A binder to the HTH AraC/XylS-type domain-containing protein of Paenibacillus faces a mixed chemical problem. The site spans helices and loops where acidic, basic and hydrophobic side chains lie close together, and burying any charge costs hydration that new interactions must repay. Every structure and binding effect described here is predicted by computation rather than measured.

Target sequence: MNYSPNYLTKVFRKETGVNFSDYLSEYRMNMAKQWLLETDMKIFEIAEKLKYNTPANFIRYFRKLGGTTPGQYRDSFLKK

Starting antibody Fv: VH: EVQLQQSGPELVKPGASVKISCKASGYIFTRSRINWMKQSPEKSLEWIGEISPRSGKTTDNQKFKAKATLTVDKSSSTAYMQLKSLTSEDSAVYYCARDPLGYWGQGTSVTVSS VL: DIVLTQSPASLAVSLGQRATISCRASESSENVENMIMQWYQQKPGQPPKVLIYATDILHSGVPARFSGSGSGTDFSLNIHPVEEDDIAMYFCQQSSKNRATFGGGTKLEIK

Here is the predicted structure of the unmutated complex.
């Protein structure tokens, strides 16, 4: 049996109620946040491990979705 | 208010060793790696190496591997760089900086004179 | 190691005009794909201050008249309009494979 990526995406949405692309984006964001707070991984190491095309793209997407840069996010919990 | 406060200037004789400190404040010390740079009197910048405060592991520029030893003390949130067997070519300003390199210490001048 | 060559070494620009500083990475045996560039300003007696990180992202608090661009091996810093406070040394810096290298610097002066 041979399943196309488009078919698998549709099945995923039907079974879970979310788009696979959106699920992947949320997973990456949550992993990035976890590593930013729990490790000393560099921003570019996080971007590479999460398979972003470039560190700059990771930083832009992180800011777009989360409202802060990765570096700002890493620092934010000290001040609370 | 992230701050990296370095120890004061050093005037030393050839062959001596110095240990430069870099005290971090305003963030959680174990979340960022500490880098060390040398700036020669002609203002070129060279990366010496990096240390993880979390693990103590280093990544060294091979050029400086025999010259510089990087350590940390987690309890005091302080990074150290020891420079040994000093010569006049080691006279420079040395900086610590937090990764990413947006926060730098004020610099430590090392002058090696005979 | 990746060698960064800045040009020009010295630049004189009239107030209100554009300054452009170039940084070119060597095409050595090291992989330069996904290279990102940082830009620093340094005034006498002070540590470097970051202006641009990740090639084109302005650091918090840096005026919008600073901008960065580039990809591959060719990167630039633009300052427009140039102001008197911009008299300084400027450096590019890259960090690939856990190893940082710096450009030789560019001195900006007001003509």
């Amino acid at each position: 049996m041979n399943y196309s990526p488009n078919y698998l995406t549709k099945v995923f949405r039907k079974e879970t109620g979310v788009n696979f692309s959106d699920y992947l984006s949320e997973y990456r964001m949550n992993m990035a946040k976890q590593w930013l707070l729990e490790t000393d991984m560099k921003i570019f190491e996080i971007a590479e491990k999460l398979k972003y095309n470039t560190p700059a793209n990771f930083i832009r997407y992180f800011r777009k979705l989360g409202g802060t840069t990765p570096g700002q996010y890493r620092d934010s919990f000290l001040k609370k | 208010e992230v701050q990296l406060q370095q120890s004061g200037p050093e005037l030393v004789k050839p062959g001596a060793s110095v240990k430069i400190s870099c005290k971090a404040s305003g963030y959680i010390f174990t979340r960022s790696r500490i880098n060390w740079m040398k700036q020669s009197p002609e203002k070129s910048l060279e990366w010496i190496g990096e240390i993880s405060p979390r693990s103590g592991k280093t990544t060294d520029n091979q050029k400086f591997k025999a010259k510089a030893t990087l350590t940390v003390d987690k309890s005091s949130s302080t990074a150290y760089m020891q420079l040994k067997s000093l010569t006049s070519e080691d006279s420079a300003v040395y900086y610590c900086a937090r990764d990413p390199l947006g926060y730098w210490g004020q610099g430590t001048s090392v002058t090696v004179s005979s | 190691d990746i060698v960064l060559t800045q040009s020009p070494a010295s630049l004189a620009v009239s107030l209100g005009q554009r300054a452009t500083i170039s940084c070119r990475a060597s095409e050595s045996s090291e992989n330069v794909e996904n290279m990102i560039m940082q830009w620093y300003q340094q005034k006498p007696g002070q540590p470097p201050k970051v202006l641009i990180y990740a090639t084109d992202i302005l650091h918090s608090g840096v005026p919008a008249r600073f901008s960065g661009s580039g990809s591959g091996t060719d990167f630039s810093l633009n300052i427009h309009p140039v102001e008197e406070d911009d008299i300084a040394m400027y450096f590019c810096q890259q960090s690939s494979k856990n190893r940082a290298t710096f450009g030789g610097g560019t001195k900006l002066e007001i003509k």

Numbering is sequential along each chain. Binder residues are marked heavy or light, and unmarked residues belong to the target. Each trial mutates the working design, the best so far.

## Trial 1

Aspartate goes in place of heavy Tyr27, which grazes Asp75 and Leu78; glycine in place of heavy Glu50, salt-bridged to Lys42; and methionine in place of light Ile36, against Pro55. The calculation strongly disfavors the set and gives no reliable pose. Losing the salt bridge may contribute.

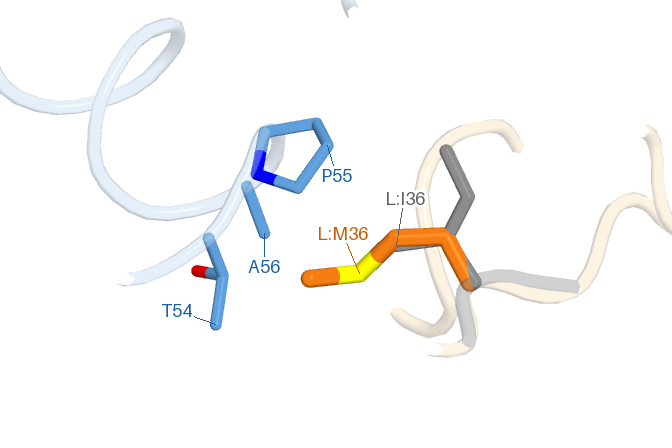
Methionine in place of light Ile36, overlaid on the earlier pose near Pro55, with the old side chain gray, the new orange and target residues blue. The close-ups each come from a single predicted structure, whose polar contacts are dashed; a bond that most other predictions lack is treated as absent in the text.

## Trial 2

This trial puts aspartate in place of heavy Glu50, the partner of Lys42; lysine in place of heavy Ser52, hydrogen-bonded to Asp40; and tyrosine in place of light Ser95, which lacks steady contact. Binding is predicted to diminish sharply. No dependable pose emerges, but aspartate may be too short to reach Lys42.

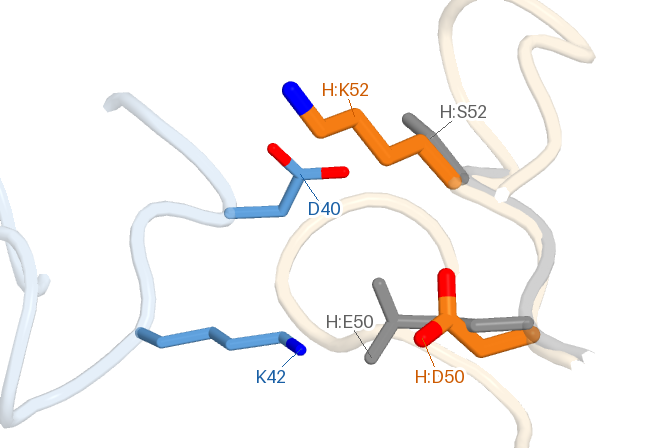
Lysine and aspartate in place of heavy Ser52 and heavy Glu50, overlaid near Asp40 and Lys42.

## Trial 3

Leucine in place of light Ser60 and glutamate in place of light Asn98 alter residues that only brush Gln72 and Phe44, respectively. The predicted effect is neutral, and neither is kept. Leucine still brushes Gln72 and glutamate finds no partner, suggesting peripheral positions.

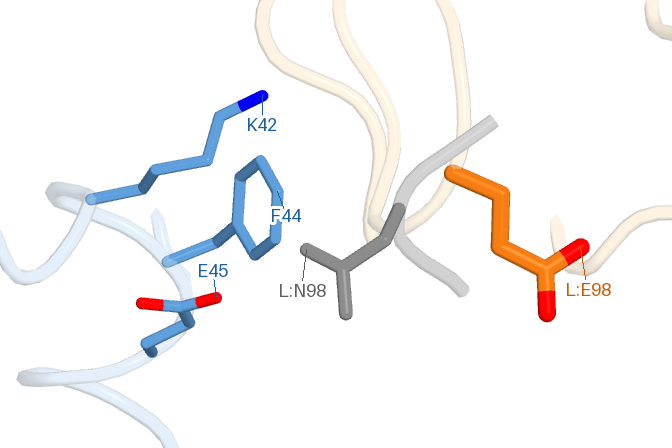
Glutamate in place of light Asn98, with Lys42, Phe44 and Glu45.

## Trial 4

Glutamine stands in place of heavy Ser52, arginine in place of light Tyr53 and glycine in place of light Asp56. The originals engage Asp40, Ile59 and Arg60, respectively. The mutations are predicted to destabilize the complex greatly. The pose is uncertain, though placing charge beside hydrophobic Ile59 could be costly.

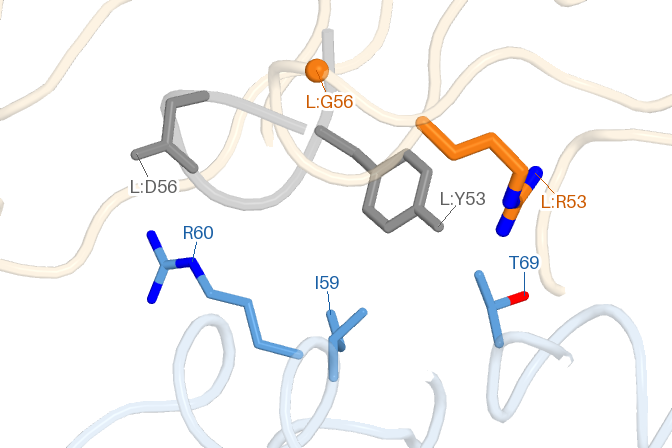
Arginine and glycine in place of light Tyr53 and light Asp56, with Ile59 and Arg60.

## Trial 5

Histidine in place of heavy Arg33 accompanies glutamate in place of the unengaged heavy Leu101. The arginine bridges to Asp40 and Glu45 but lies near positive Lys42. The calculation favors the pair, which enters the working design. Histidine rests against Asp40 and Lys42, and glutamate hydrogen-bonds to Thr69. Reduced repulsion, the new bond or both may be responsible.

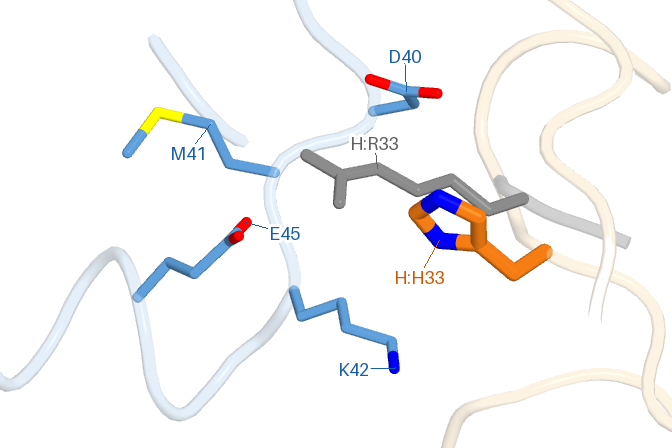
Histidine in place of heavy Arg33, with Asp40, Lys42 and Glu45.

## Trial 6

The mutations are glutamate in place of heavy Ile28, against Leu78 and Lys79; glycine in place of heavy Arg31, hydrogen-bonded to the Leu37 and Arg74 backbones; and arginine in place of heavy Ser52, bonded to Asp40. Their predicted effect is negative. The new arginine pairs with Asp40 and Glu45, but glycine keeps only a main-chain bond to Arg74, a loss that may outweigh the gain.

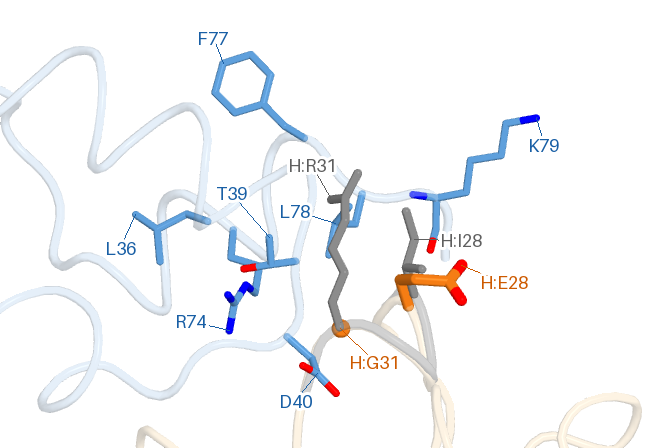
Glycine and glutamate in place of heavy Arg31 and heavy Ile28, with Arg74 and Leu78.

## Trial 7

Phenylalanine in place of heavy Ile28 and asparagine in place of heavy Arg31 revisit those contacts, alongside valine in place of heavy Pro100, which touches Ile43. The set is strongly disfavored by the calculation. Phenylalanine retains Leu78 and asparagine bonds to Leu37, but these positions lose Lys79, Arg74 and Ile43, probably explaining the decline.

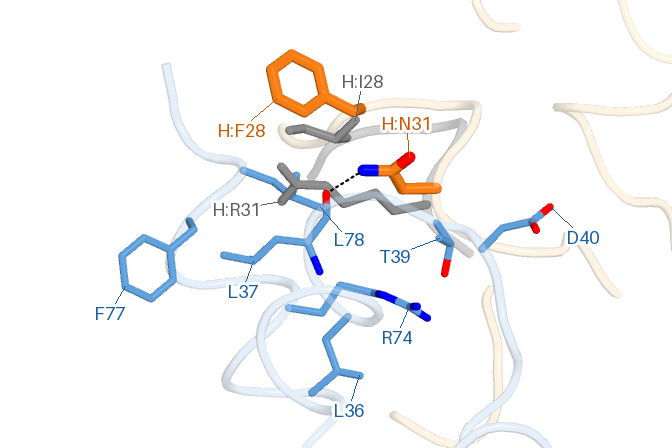
Asparagine and phenylalanine in place of heavy Arg31 and heavy Ile28, with Leu37, Arg74 and Leu78.

## Trial 8

Asparagine goes in place of both heavy Arg54, bonded to the Glu38 backbone, and heavy Arg98, paired with Asp75. Tryptophan goes in place of light Lys97, which skims Phe44. The predicted effect is strongly negative, with no trustworthy pose. Asparagine presumably lacks the reach and charge these contacts need.

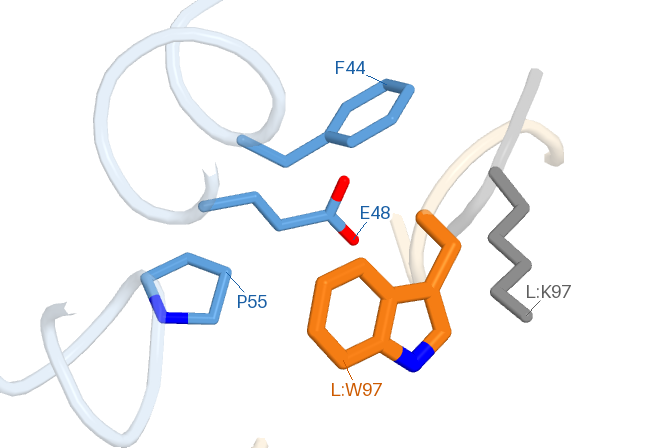
Tryptophan in place of light Lys97, with Phe44, Glu48 and Pro55.

## Trial 9

Here isoleucine is in place of the backbone-binding heavy Arg31, tyrosine in place of heavy His33, against Asp40 and Lys42, and histidine in place of the unengaged light Arg99. They are predicted to diminish binding greatly. Tyrosine preserves the packing, while isoleucine touches Leu37 and Leu78 without hydrogen bonds, making it the likelier cause.

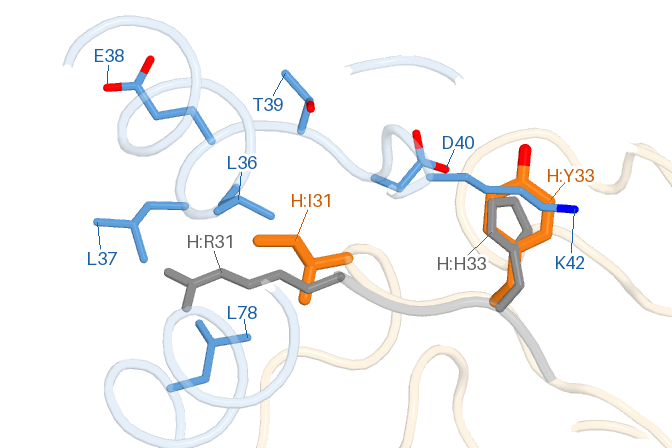
Isoleucine and tyrosine in place of heavy Arg31 and heavy His33, with Leu37, Asp40 and Lys42.

## Trial 10

Leucine in place of heavy Arg54, which contacts Glu38 and Asp40, joins lysine in place of light Ala54, against Ile59. The calculation heavily disfavors the pair and leaves the pose unresolved. A lost backbone bond or crowding at Ile59 could account for this.

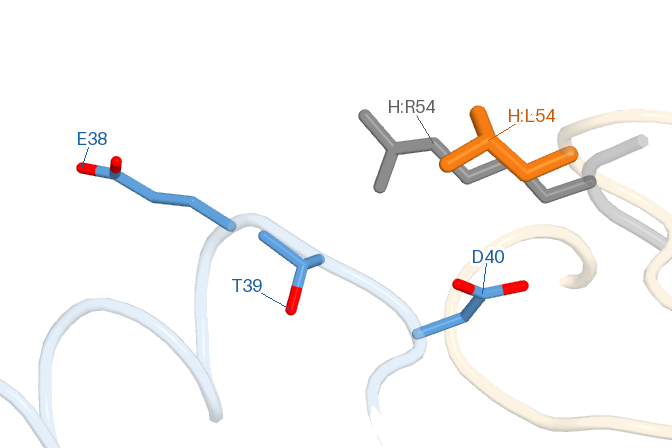
Leucine in place of heavy Arg54, with Glu38, Thr39 and Asp40.

## Trial 11

Tyrosine appears in place of both heavy Glu50, paired with Lys42, and light Ile57, against Arg63 and Thr69. This is predicted to destabilize the complex. Heavy Tyr50 lies against Lys42, and light Tyr57 touches Ile59 and bonds to Arg63. Heavy Asp99 now pairs with Lys42, perhaps compensating incompletely for the glutamate.

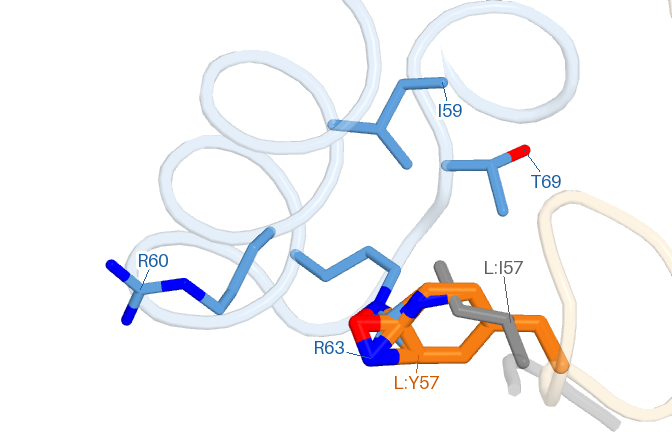
Tyrosine in place of light Ile57, with Ile59, Arg63 and Thr69.

## Trial 12

Tyrosine in place of heavy Arg31, the partner of Leu37 and Arg74, comes with aspartate in place of heavy Tyr103, which grazes Asp75. Binding is predicted to diminish. The new ring covers Leu37, Glu38, Thr39 and Leu78 without hydrogen bonds, and aspartate approaches the like-charged Asp75. Either may be costly.

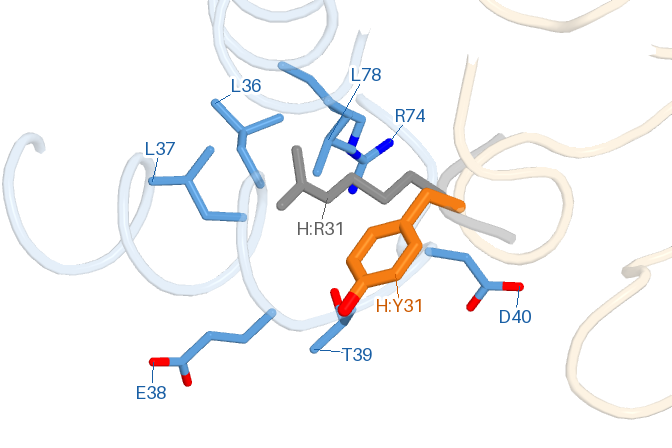
Tyrosine in place of heavy Arg31, with Leu37, Glu38, Thr39 and Leu78.

## Trial 13

Isoleucine again stands in place of heavy Arg31, now with arginine in place of heavy His33, beside Asp40 and Lys42, and aspartate in place of light Glu33, which skims Thr54 and Pro55. A large negative effect is predicted. Isoleucine touches only Leu78, and arginine regains its salt bridges but again approaches Lys42. Lost backbone bonds and renewed repulsion plausibly combine.

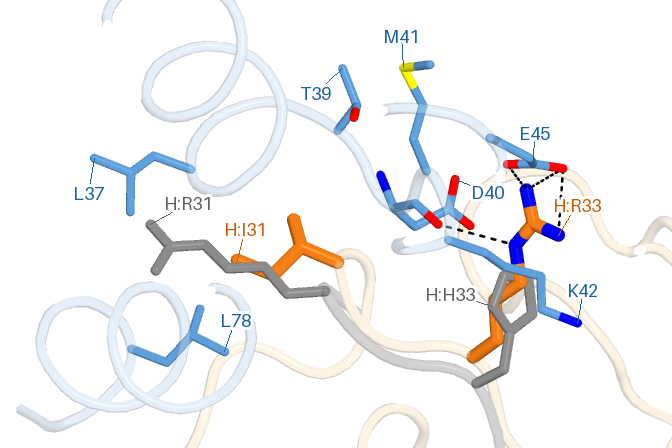
Isoleucine and arginine in place of heavy Arg31 and heavy His33, with Asp40, Lys42 and Leu78.

## Trial 14

Glutamate goes in place of both heavy Pro100, against Ile43, and light Asp56, by now without steady contact. Arginine goes in place of light Glu33, near Thr54 and Pro55. The mutations are predicted to boost binding and are carried forward. Heavy Glu100 retains Ile43 and pairs with Arg74, light Glu56 reaches Arg60, and light Arg33 is unengaged. The new salt bridges are the likely source of the gain.

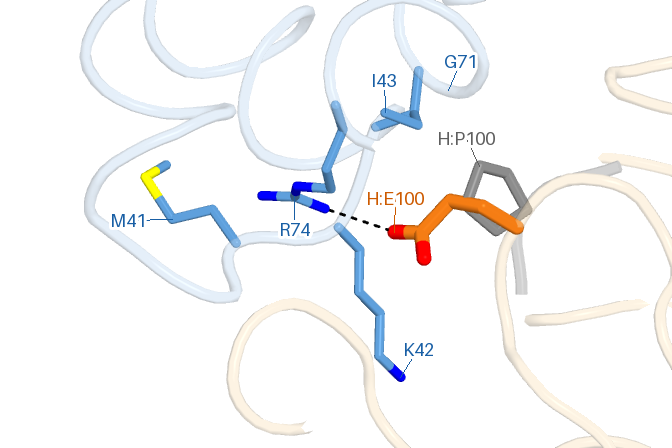
Glutamate in place of heavy Pro100, with Ile43, Gly71 and Arg74.

## Trial 15

This trial sets histidine in place of heavy Thr30, which brushes Asp40; phenylalanine in place of the backbone-binding heavy Arg31; and tyrosine in place of heavy Arg98, paired with Asp75. The calculation strongly disfavors it. No reliable pose results, but the rings probably cannot reproduce the arginines' polar contacts.

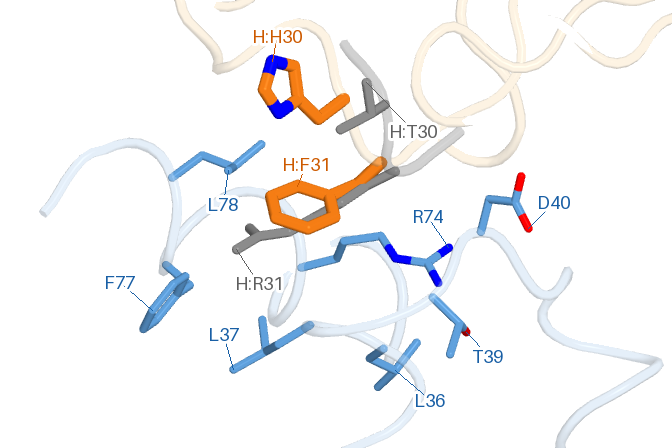
Phenylalanine and histidine in place of heavy Arg31 and heavy Thr30, with Leu37, Asp40 and Arg74.

## Trial 16

Asparagine in place of heavy Ser55 and threonine in place of light Ser29 change unengaged positions, while asparagine in place of light Tyr53 changes a neighbor of Ile59. Predicted binding is essentially unchanged, so the working design stands. Light Asn53 scarcely reaches Ile59, suggesting that the ring is dispensable or that new contacts elsewhere compensate.

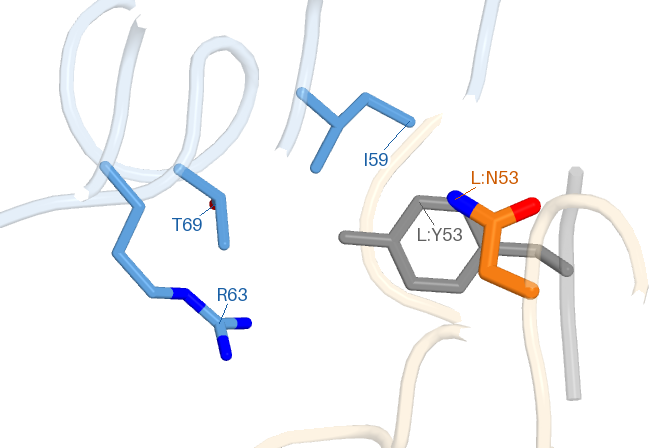
Asparagine in place of light Tyr53, with Ile59, Arg63 and Thr69.

## Trial 17

Arginine in place of heavy Ser52, bonded to Asp40, and threonine in place of the unengaged light Ser29 join tryptophan in place of light Ile36, against Phe44 and Pro55. The set is predicted to stabilize the complex and is kept. Tryptophan spans Ile43, Phe44, Pro55 and Ile59, arginine salt-bridges to Asp40, and threonine remains free. Broader hydrophobic burial and charge pairing may both help.

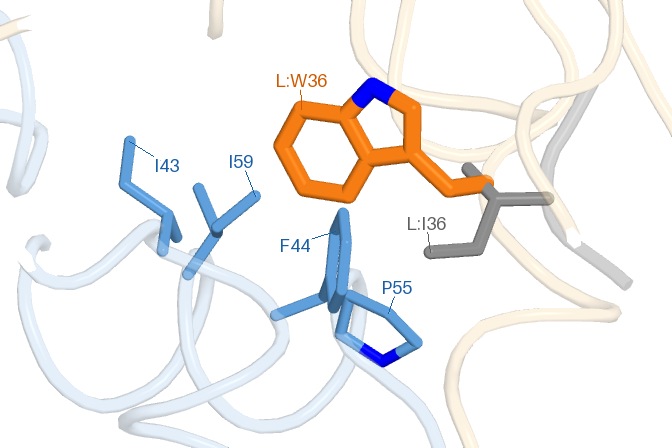
Tryptophan in place of light Ile36, with Ile43, Phe44, Pro55 and Ile59.

## Trial 18

Phenylalanine goes in place of heavy Arg98, paired with Asp75; aspartate in place of light Asn31, which grazes Glu48; and serine in place of light Val32, against Glu48, Thr54 and Pro55. The predicted effect is negative. None of the new residues holds a contact and heavy Glu100 loses its bridge to Arg74, which together probably explain the result.

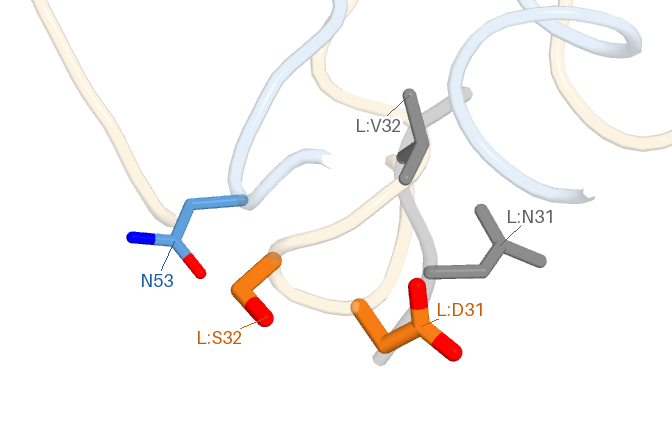
Serine and aspartate in place of light Val32 and light Asn31, with Asn53, the old binder overlaid on the new pose.

## What the site favors

The best design combines the mutations of trials 5, 14 and 17. The calculation strongly favors it over the start and models its interface with confidence.

Final design: VH: EVQLQQSGPELVKPGASVKISCKASGYIFTRSHINWMKQSPEKSLEWIGEIRPRSGKTTDNQKFKAKATLTVDKSSSTAYMQLKSLTSEDSAVYYCARDEEGYWGQGTSVTVSS VL: DIVLTQSPASLAVSLGQRATISCRASESTENVRNMWMQWYQQKPGQPPKVLIYATEILHSGVPARFSGSGSGTDFSLNIHPVEEDDIAMYFCQQSSKNRATFGGGTKLEIK

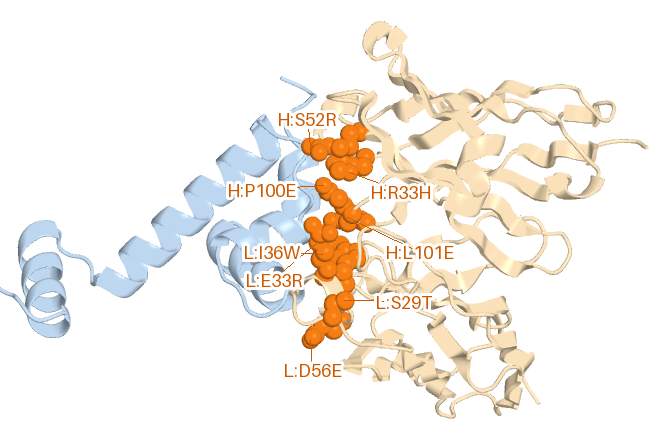
The final complex, with the target pale blue, the binder pale orange and mutated side chains as orange spheres.

On the heavy chain, the predictions favor matched charges: heavy Glu50 and heavy Asp99 at Lys42, heavy Arg52 at Asp40, heavy Arg98 at Asp75 and heavy Glu100 at Arg74. Heavy Arg31 and heavy Arg54 supply long hydrogen-bond donors to the target backbone, while the largely neutral heavy His33 appears to suit the neighborhood of Lys42. On the light chain, they favor hydrophobic cover around Phe44, Pro55 and Ile59 from light Trp36, light Val32 and light Ile57, with light Glu56 long enough to reach Arg60.

The predictions argue against replacing heavy Arg31, heavy Glu50, heavy Arg54 or heavy Arg98, since every variant doing so is disfavored, although none changes these residues alone. They likewise caution against positive charge beside Ile59, acid beside Asp75, and trading hydrogen bonds to the target backbone for nonpolar contact.